# Mutating an antibody Fv against a CENP-V/GFA domain-containing protein

The target was a CENP-V/GFA domain-containing protein: MTRKLTCHCGAIELKVELSDGLNTARRCDCSYCRRRGAIMASVPLGGLTIVKGADHIALYTWGTGVAKHYFCPTCGIYTHHQRRSNPNEYGVNVGALEGVNPSKLGEIPWSDGVNHESDQPNP

The starting Fv, numbered sequentially along each chain, was: VH: QVQLQQSDAELVKPGASVKISCKASGYTFTNYMMHWVKQKPEQGLEWIGYIDVGKGTTKYNEKFKGKATLTADKSSSTAYMQLNSLTSEDSAVYFCKMNVLDYWGQGTTLTVSS VL: DIVMTQSQKFMSTSLGNRVSVTCKASQNVQGAVAWFQQKPGQSPKTLIYSASSRDSGVPDRFTGSGSGTDFTLTINNVQSEDLAEYFCQQDLDGEATFGGGTKLEIK

This is the structural model for those sequences.
Amino acid sequence: MTRKLTCHCGAIELKVELSDGLNTARRCDCSYCRRRGAIMASVPLGGLTIVKGADHIALYTWGTGVAKHYFCPTCGIYTHHQRRSNPNEYGVNVGALEGVNPSKLGEIPWSDGVNHESDQPNP
Amino acid sequence: QVQLQQSDAELVKPGASVKISCKASGYTFTNYMMHWVKQKPEQGLEWIGYIDVGKGTTKYNEKFKGKATLTADKSSSTAYMQLNSLTSEDSAVYFCKMNVLDYWGQGTTLTVSS
Amino acid sequence: DIVMTQSQKFMSTSLGNRVSVTCKASQNVQGAVAWFQQKPGQSPKTLIYSASSRDSGVPDRFTGSGSGTDFTLTINNVQSEDLAEYFCQQDLDGEATFGGGTKLEIK
Repeated sequence: MTRKLTCHCGAIELKVELSDGLNTARRCDCSYCRRRGAIMASVPLGGLTIVKGADHIALYTWGTGVAKHYFCPTCGIYTHHQRRSNPNEYGVNVGALEGVNPSKLGEIPWSDGVNHESDQPNP
Repeated sequence: QVQLQQSDAELVKPGASVKISCKASGYTFTNYMMHWVKQKPEQGLEWIGYIDVGKGTTKYNEKFKGKATLTADKSSSTAYMQLNSLTSEDSAVYFCKMNVLDYWGQGTTLTVSS
Repeated sequence: DIVMTQSQKFMSTSLGNRVSVTCKASQNVQGAVAWFQQKPGQSPKTLIYSASSRDSGVPDRFTGSGSGTDFTLTINNVQSEDLAEYFCQQDLDGEATFGGGTKLEIK
């Protein structure tokens, strides 16, 4: 089943298929992710379609440039990312999924992003 | 021009196994999940499970664990569902499907008859 | 196991009327609900995903509503081509379950 994901202002809308529902939900403590504070869930690469705002969505990269972080430049809401460690999937911001209240998800595991080889900055 | 072409109808005896194929074309096979659904007349739809083709990982409805086995051949862009230890309760139409693109195979009718 | 219940198996209406198909989840599924239409002799197709979002090419006379446990598919201005069976589905945790279906008949 597919899910609707939107930024706050409505300029960006995604249609996504979660790989295993919200069971993949996780937090990352890497430098970028701890500042965003987003809970992410896994989506296969074909499971994400930009329905609205493809020409508007912004990309942030740092270090090696391999990890790609996407957000709405108007309202600042993080939508999805693609990481070096798993280039065959996207992570999507669970808090931007329609009908999901992150406060109702219970305990969300951490994924170590500080020491993960694929998330290290370019020396 | 996404297409999901399923194998032909099967007539089999109880206790046998069958392997239903779903050949995909018109998209990058390894980027998508493939779901399987069972439909019996008058009994509605049952989700069997999926395979994440790129990762090779599967998830099954508890009712179909041990009954169904989902696989994929990346080189031929074909997903498979094997059904084991067939009984008359397995007689149904079986669909492969994609969720995001909303494509369904044409269905494969399985008849299990003594 | 999350059970999806469609309490009405059959509904009958006339052209131009408004009908509502209901679906109840046995536990909170938030907004993780889809609606499917299956016309006689055809494969199902998606009408609604994420409880209220119309899939591509679906007429706007189809609307989805609800959250949590109670969900509704509303068909406004019923047309003859709406003769079909309608199924709800949840997929909150990656294990999908379907409602039993509601057959819509057009007088």

All structures and effects on binding were computed rather than measured.

Candidate 1. Heavy-chain M33R+Y50N replaced a methionine lying against target E17, S19 and P44, and a tyrosine hydrogen-bonded to the S19 backbone. Relative to the starting Fv, the first reference, the pair was predicted to be very detrimental to binding. No reliable pose emerged, so neither mutation could be singled out.

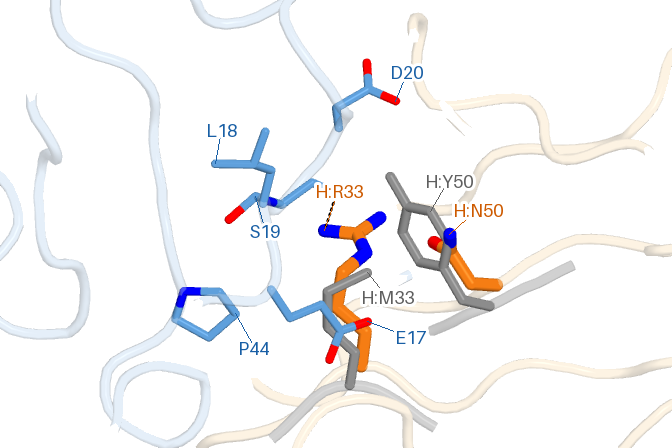
Heavy-chain M33R+Y50N near target E17, S19 and P44, with old side chains gray, new ones orange and target residues blue. These views use one predicted model apiece and draw its polar contacts as dashes; the description keeps to bonds found in a majority of the models.

Candidate 2. Heavy-chain V100S + light-chain D93R changed a valine that touched target T2, E17 and G47 and made a backbone hydrogen bond to K15, and an aspartate whose backbone bonded to target N23. Together they appeared to favor binding in the model, and became the reference. The serine hydrogen-bonded to target E17 through both side chain and backbone, while the arginine kept the N23 bond and reached the target L105 backbone. Either set of polar contacts could have helped.

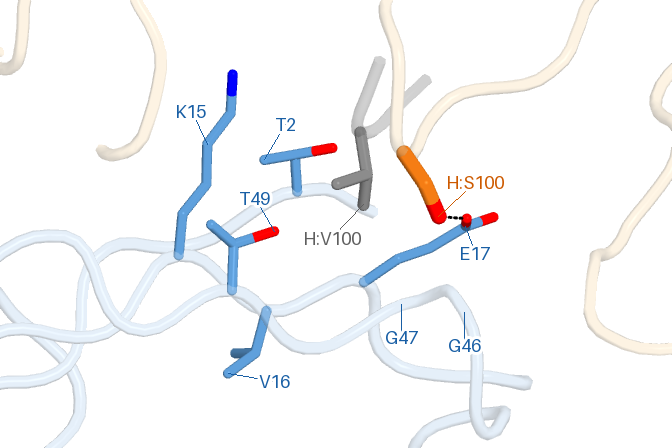
Heavy-chain V100S near target T2, K15, E17 and G47.

Candidate 3. Light-chain D91T+R93Q altered that arginine and an aspartate that contacted target M1 and formed a salt bridge with R3. Predicted affinity was far lower than the reference's. The complex could not be placed with confidence, but losing the negative charge facing target R3 was a plausible cause.

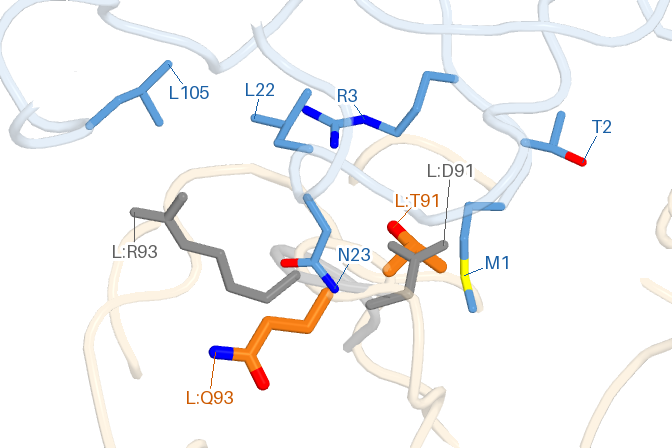
Light-chain D91T+R93Q near target M1, R3, N23 and L105.

Candidate 4. Heavy-chain N31Y+S100G + light-chain S53T changed residues that met target L45 and G46, E17, and K4, respectively. Basically, this pushed predicted binding downward. The tyrosine and threonine preserved the old contacts, but the glycine only grazed E17, and heavy-chain N99 left target M1. The missing hydrogen bonds to E17 seemed the likeliest explanation.

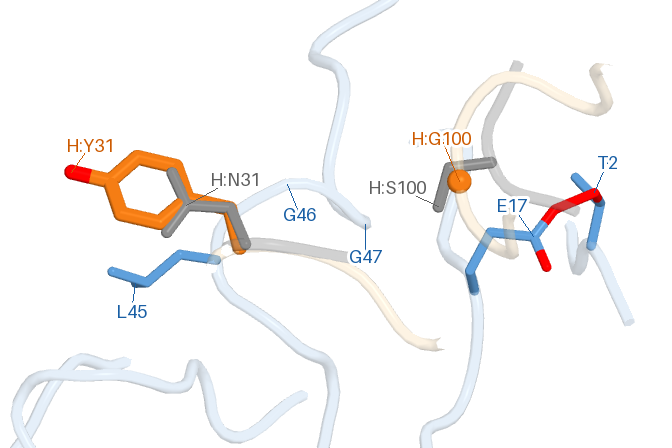
Heavy-chain N31Y+S100G near target E17, L45 and G46.

Candidate 5. Heavy-chain N99Y+S100R + light-chain A96G replaced an asparagine contacting target M1, T2 and E17, the serine bonded to E17, and an alanine with no lasting contact. The prediction marked this as likely detrimental to binding. The arginine reached target G47 and T49 but gave up the E17 bonds, and the tyrosine touched only E17. Light-chain backbone bonds to target R3 and N23 also went, suggesting that the bulkier loop unsettled its surroundings.

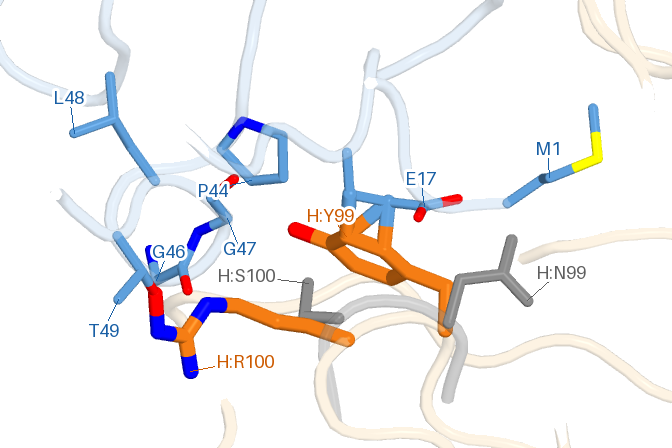
Heavy-chain N99Y+S100R near target M1, E17, G47 and T49.

Candidate 6. Heavy-chain Y32S+Y50T + light-chain G94L removed one tyrosine resting on target G46, another hydrogen-bonded to D20, and a glycine that brushed M1, D20, G21 and N23. Taken together, they appeared about neutral for modelled binding, and the reference stayed. Both smaller residues largely let go of the target, whereas the leucine lay against M1 and D20 and bonded to D20 through its backbone. Gains and losses may have cancelled.

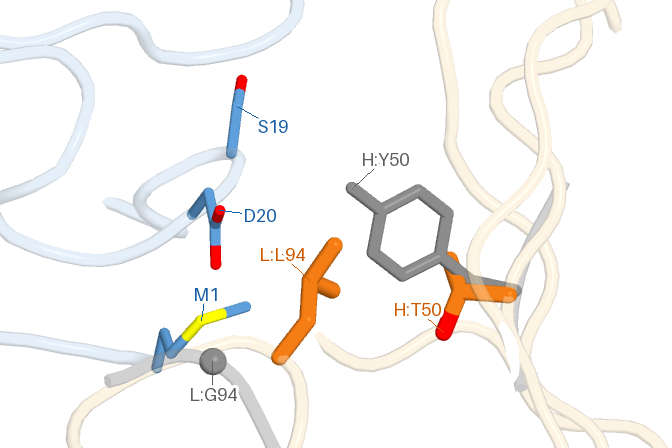
Light-chain G94L + heavy-chain Y50T near target M1, S19 and D20, with the old binder laid onto the new pose.

Candidate 7. Light-chain S50D+R93A+G94S changed a serine bonded to the target K4 backbone, the arginine at target N23 and L105, and the same loosely engaged glycine. Computed affinity was far lower than the reference's. With no trustworthy pose, the cause stayed open, though an aspartate near target E98 might have been repelled.

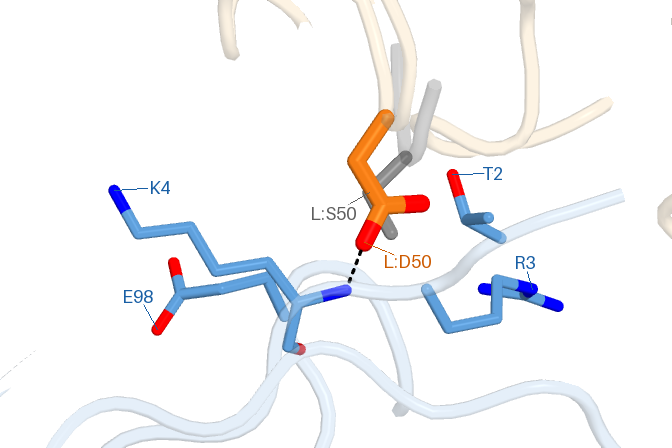
Light-chain S50D near target R3, K4 and E98.

Candidate 8. Heavy-chain D52Y+N99D+S100V replaced an aspartate without a steady partner, the asparagine at target M1, T2 and E17, and the serine bonded to E17. In essence, predicted binding moved downward. The tyrosine found target P44, N88 and E89, but the new aspartate sat close to the like-charged E17, and the valine lacked the serine's bonds to it. Poorer chemistry around that glutamate probably outweighed the added packing.

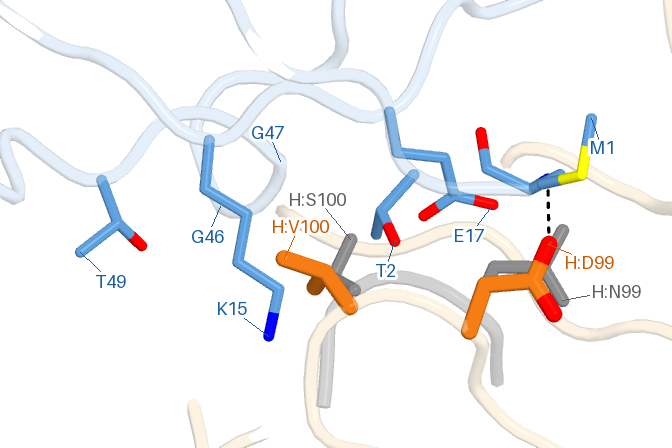
Heavy-chain N99D+S100V near target M1, T2, K15 and E17.

Candidate 9. Heavy-chain D52E + light-chain S50Q+R93T changed the unengaged aspartate, the serine at target K4, and the arginine at target N23 and L105. The set was predicted to be beneficial for binding and became the reference. The glutamate hydrogen-bonded to target S19 and rested on P44, while the glutamine lay along target R3 and bonded to the backbones of K4 and E98. Their longer reach probably made up for the threonine, which merely skimmed target M1.

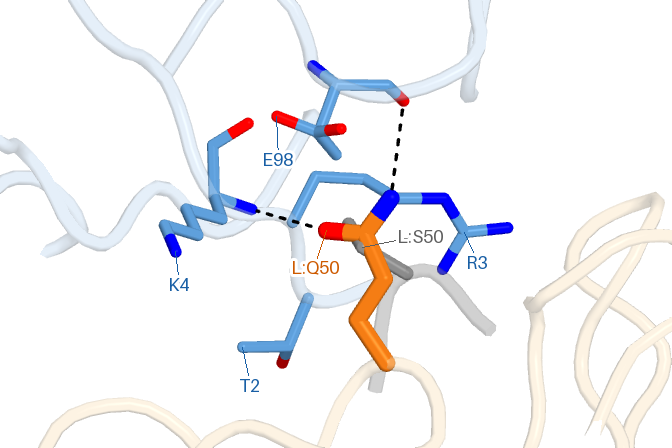
Light-chain S50Q near target R3, K4 and E98.

Candidate 10. Light-chain Y49H+Q50W+D55Y replaced a framework tyrosine lying against target T2, K4 and K15, the new glutamine, and an aspartate salt-bridged to K15. As a group, they appeared to disfavor modelled binding strongly. No dependable pose was found. Tyrosine could not have kept the salt bridge, and tryptophan may have been too bulky, but these effects were not separated.

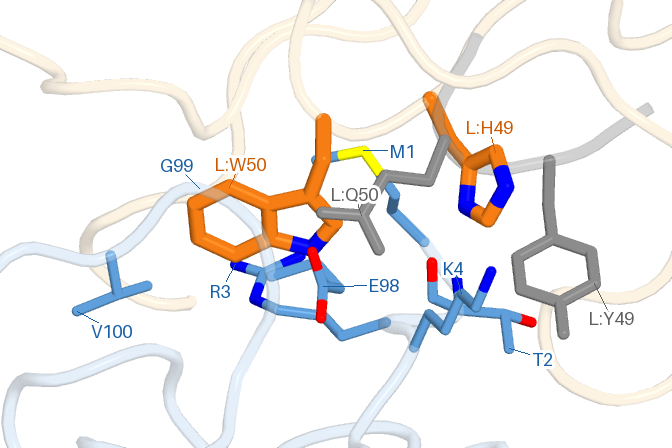
Light-chain Y49H+Q50W near target T2, R3, K4 and E98.

Candidate 11. Heavy-chain S100K + light-chain Y49F+L92M changed the serine, by then only grazing target K15, E17, G46 and G47, the same framework tyrosine, and a leucine brushing target M1 and R3. Expected affinity was far lower than the reference's. The pose was too uncertain for contacts to explain this, and the lost tyrosine hydroxyl was only one suspect.

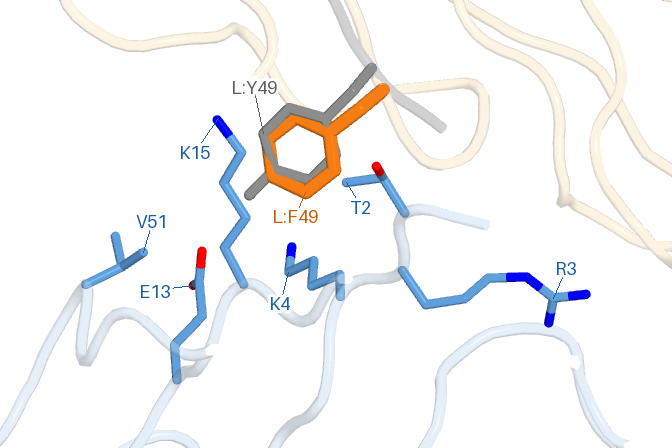
Light-chain Y49F near target T2, K4, E13 and K15.

Candidate 12. Heavy-chain Y32L+Y50F + light-chain L92V replaced the tyrosine on target G46, the tyrosine that had returned to bonding the target S19 backbone, and that peripheral leucine. This drove predicted binding sharply downward. The new leucine lost G46, the phenylalanine scarcely met S19, and the valine only brushed target R3. Light-chain D91 also lost its salt bridge to R3, so the damage may have been spread across both chains.

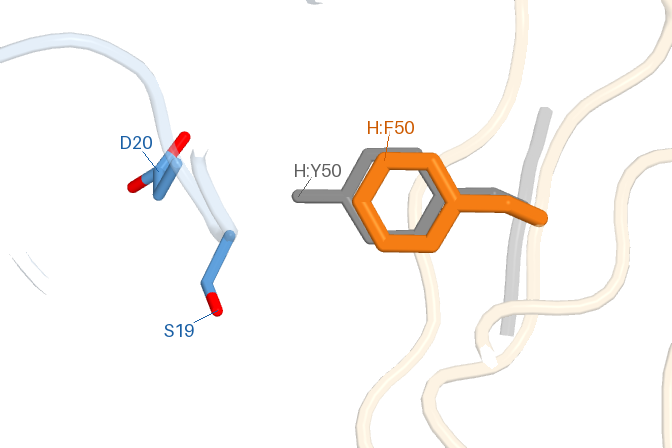
Heavy-chain Y50F near target S19 and D20.

Candidate 13. Heavy-chain N31D+Y50L+S100H changed the asparagine at target L45 and G46, the tyrosine bonded to S19, and the weakly engaged serine. By the prediction, this was likely beneficial for binding, and it became the reference. The aspartate kept the old contacts, and the leucine made no steady ones. The histidine nestled among target K15, V16, E17, G47 and L48, hydrogen-bonding to T49 and, through its backbone, to K15. That fit was the most plausible source of the gain, and the tyrosine's bond was evidently dispensable here.

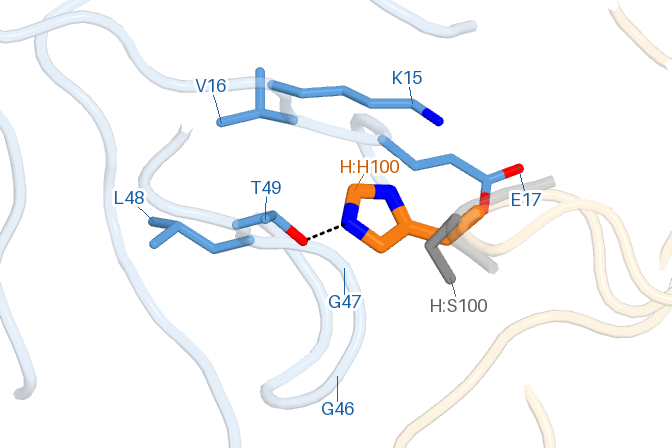
Heavy-chain S100H near target K15, V16, E17, G47, L48 and T49.

Candidate 14. Heavy-chain M33F+H100V + light-chain Q50S replaced the methionine on target E17, S19 and P44, that histidine, and the glutamine spanning target R3, K4 and E98. Taken together, they appeared to disfavor computed binding greatly. No credible pose resulted. Reverting two well-connected residues probably hurt, and the rigid phenylalanine may have fitted poorly too.

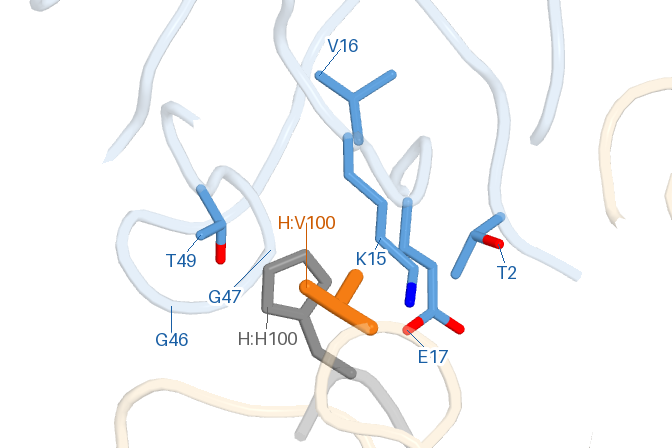
Heavy-chain H100V near target K15, E17, G47 and T49.

The best design was candidate 13, predicted to bind far better than the start. It carried heavy-chain N31D+Y50L+D52E+V100H and light-chain S50Q+D93T: VH: QVQLQQSDAELVKPGASVKISCKASGYTFTDYMMHWVKQKPEQGLEWIGLIEVGKGTTKYNEKFKGKATLTADKSSSTAYMQLNSLTSEDSAVYFCKMNHLDYWGQGTTLTVSS VL: DIVMTQSQKFMSTSLGNRVSVTCKASQNVQGAVAWFQQKPGQSPKTLIYQASSRDSGVPDRFTGSGSGTDFTLTINNVQSEDLAEYFCQQDLTGEATFGGGTKLEIK

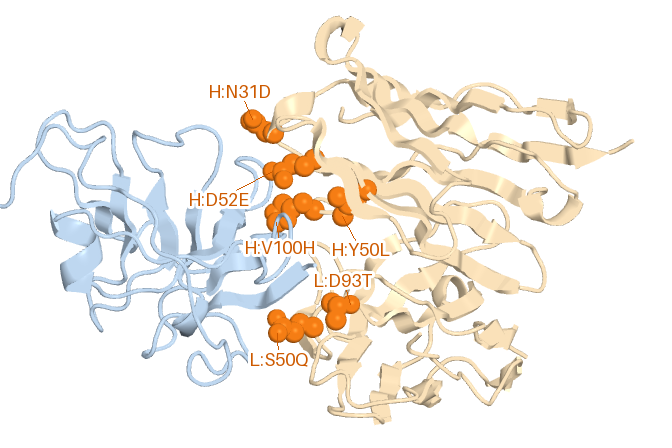
The whole final complex, with the target pale blue, the binder pale orange and side chains that differ from the start as orange spheres.

Because mutations always came in groups, the preferences at each position remained inferences. On the heavy chain, the predictions favored hydrogen-bonding partners for target E17, supplied by H35 and N99, with M33 packed alongside. Heavy-chain position 100 seemed best served by histidine, which both filled space and bonded to target T49. Heavy-chain E52 had the length to reach target S19 and P44, residues 31 and 32 covered target L45 and G46, and heavy-chain K55 and K59 paired with target E89 and D20.

On the light chain, the predictions favored acidic residues at 55 and 91 opposite target K15 and R3, tyrosine at 49 against the target's N-terminal strand, and glutamine at 50 to reach the target backbone. Heavy-chain 50 and light-chain 93 could give up their contacts when others were gained. The predictions argued against combinations that put negative charge beside target E17, removed the light-chain salt bridges, replaced heavy-chain M33 or light-chain Y49, or placed glycine, valine, lysine or arginine at heavy-chain 100.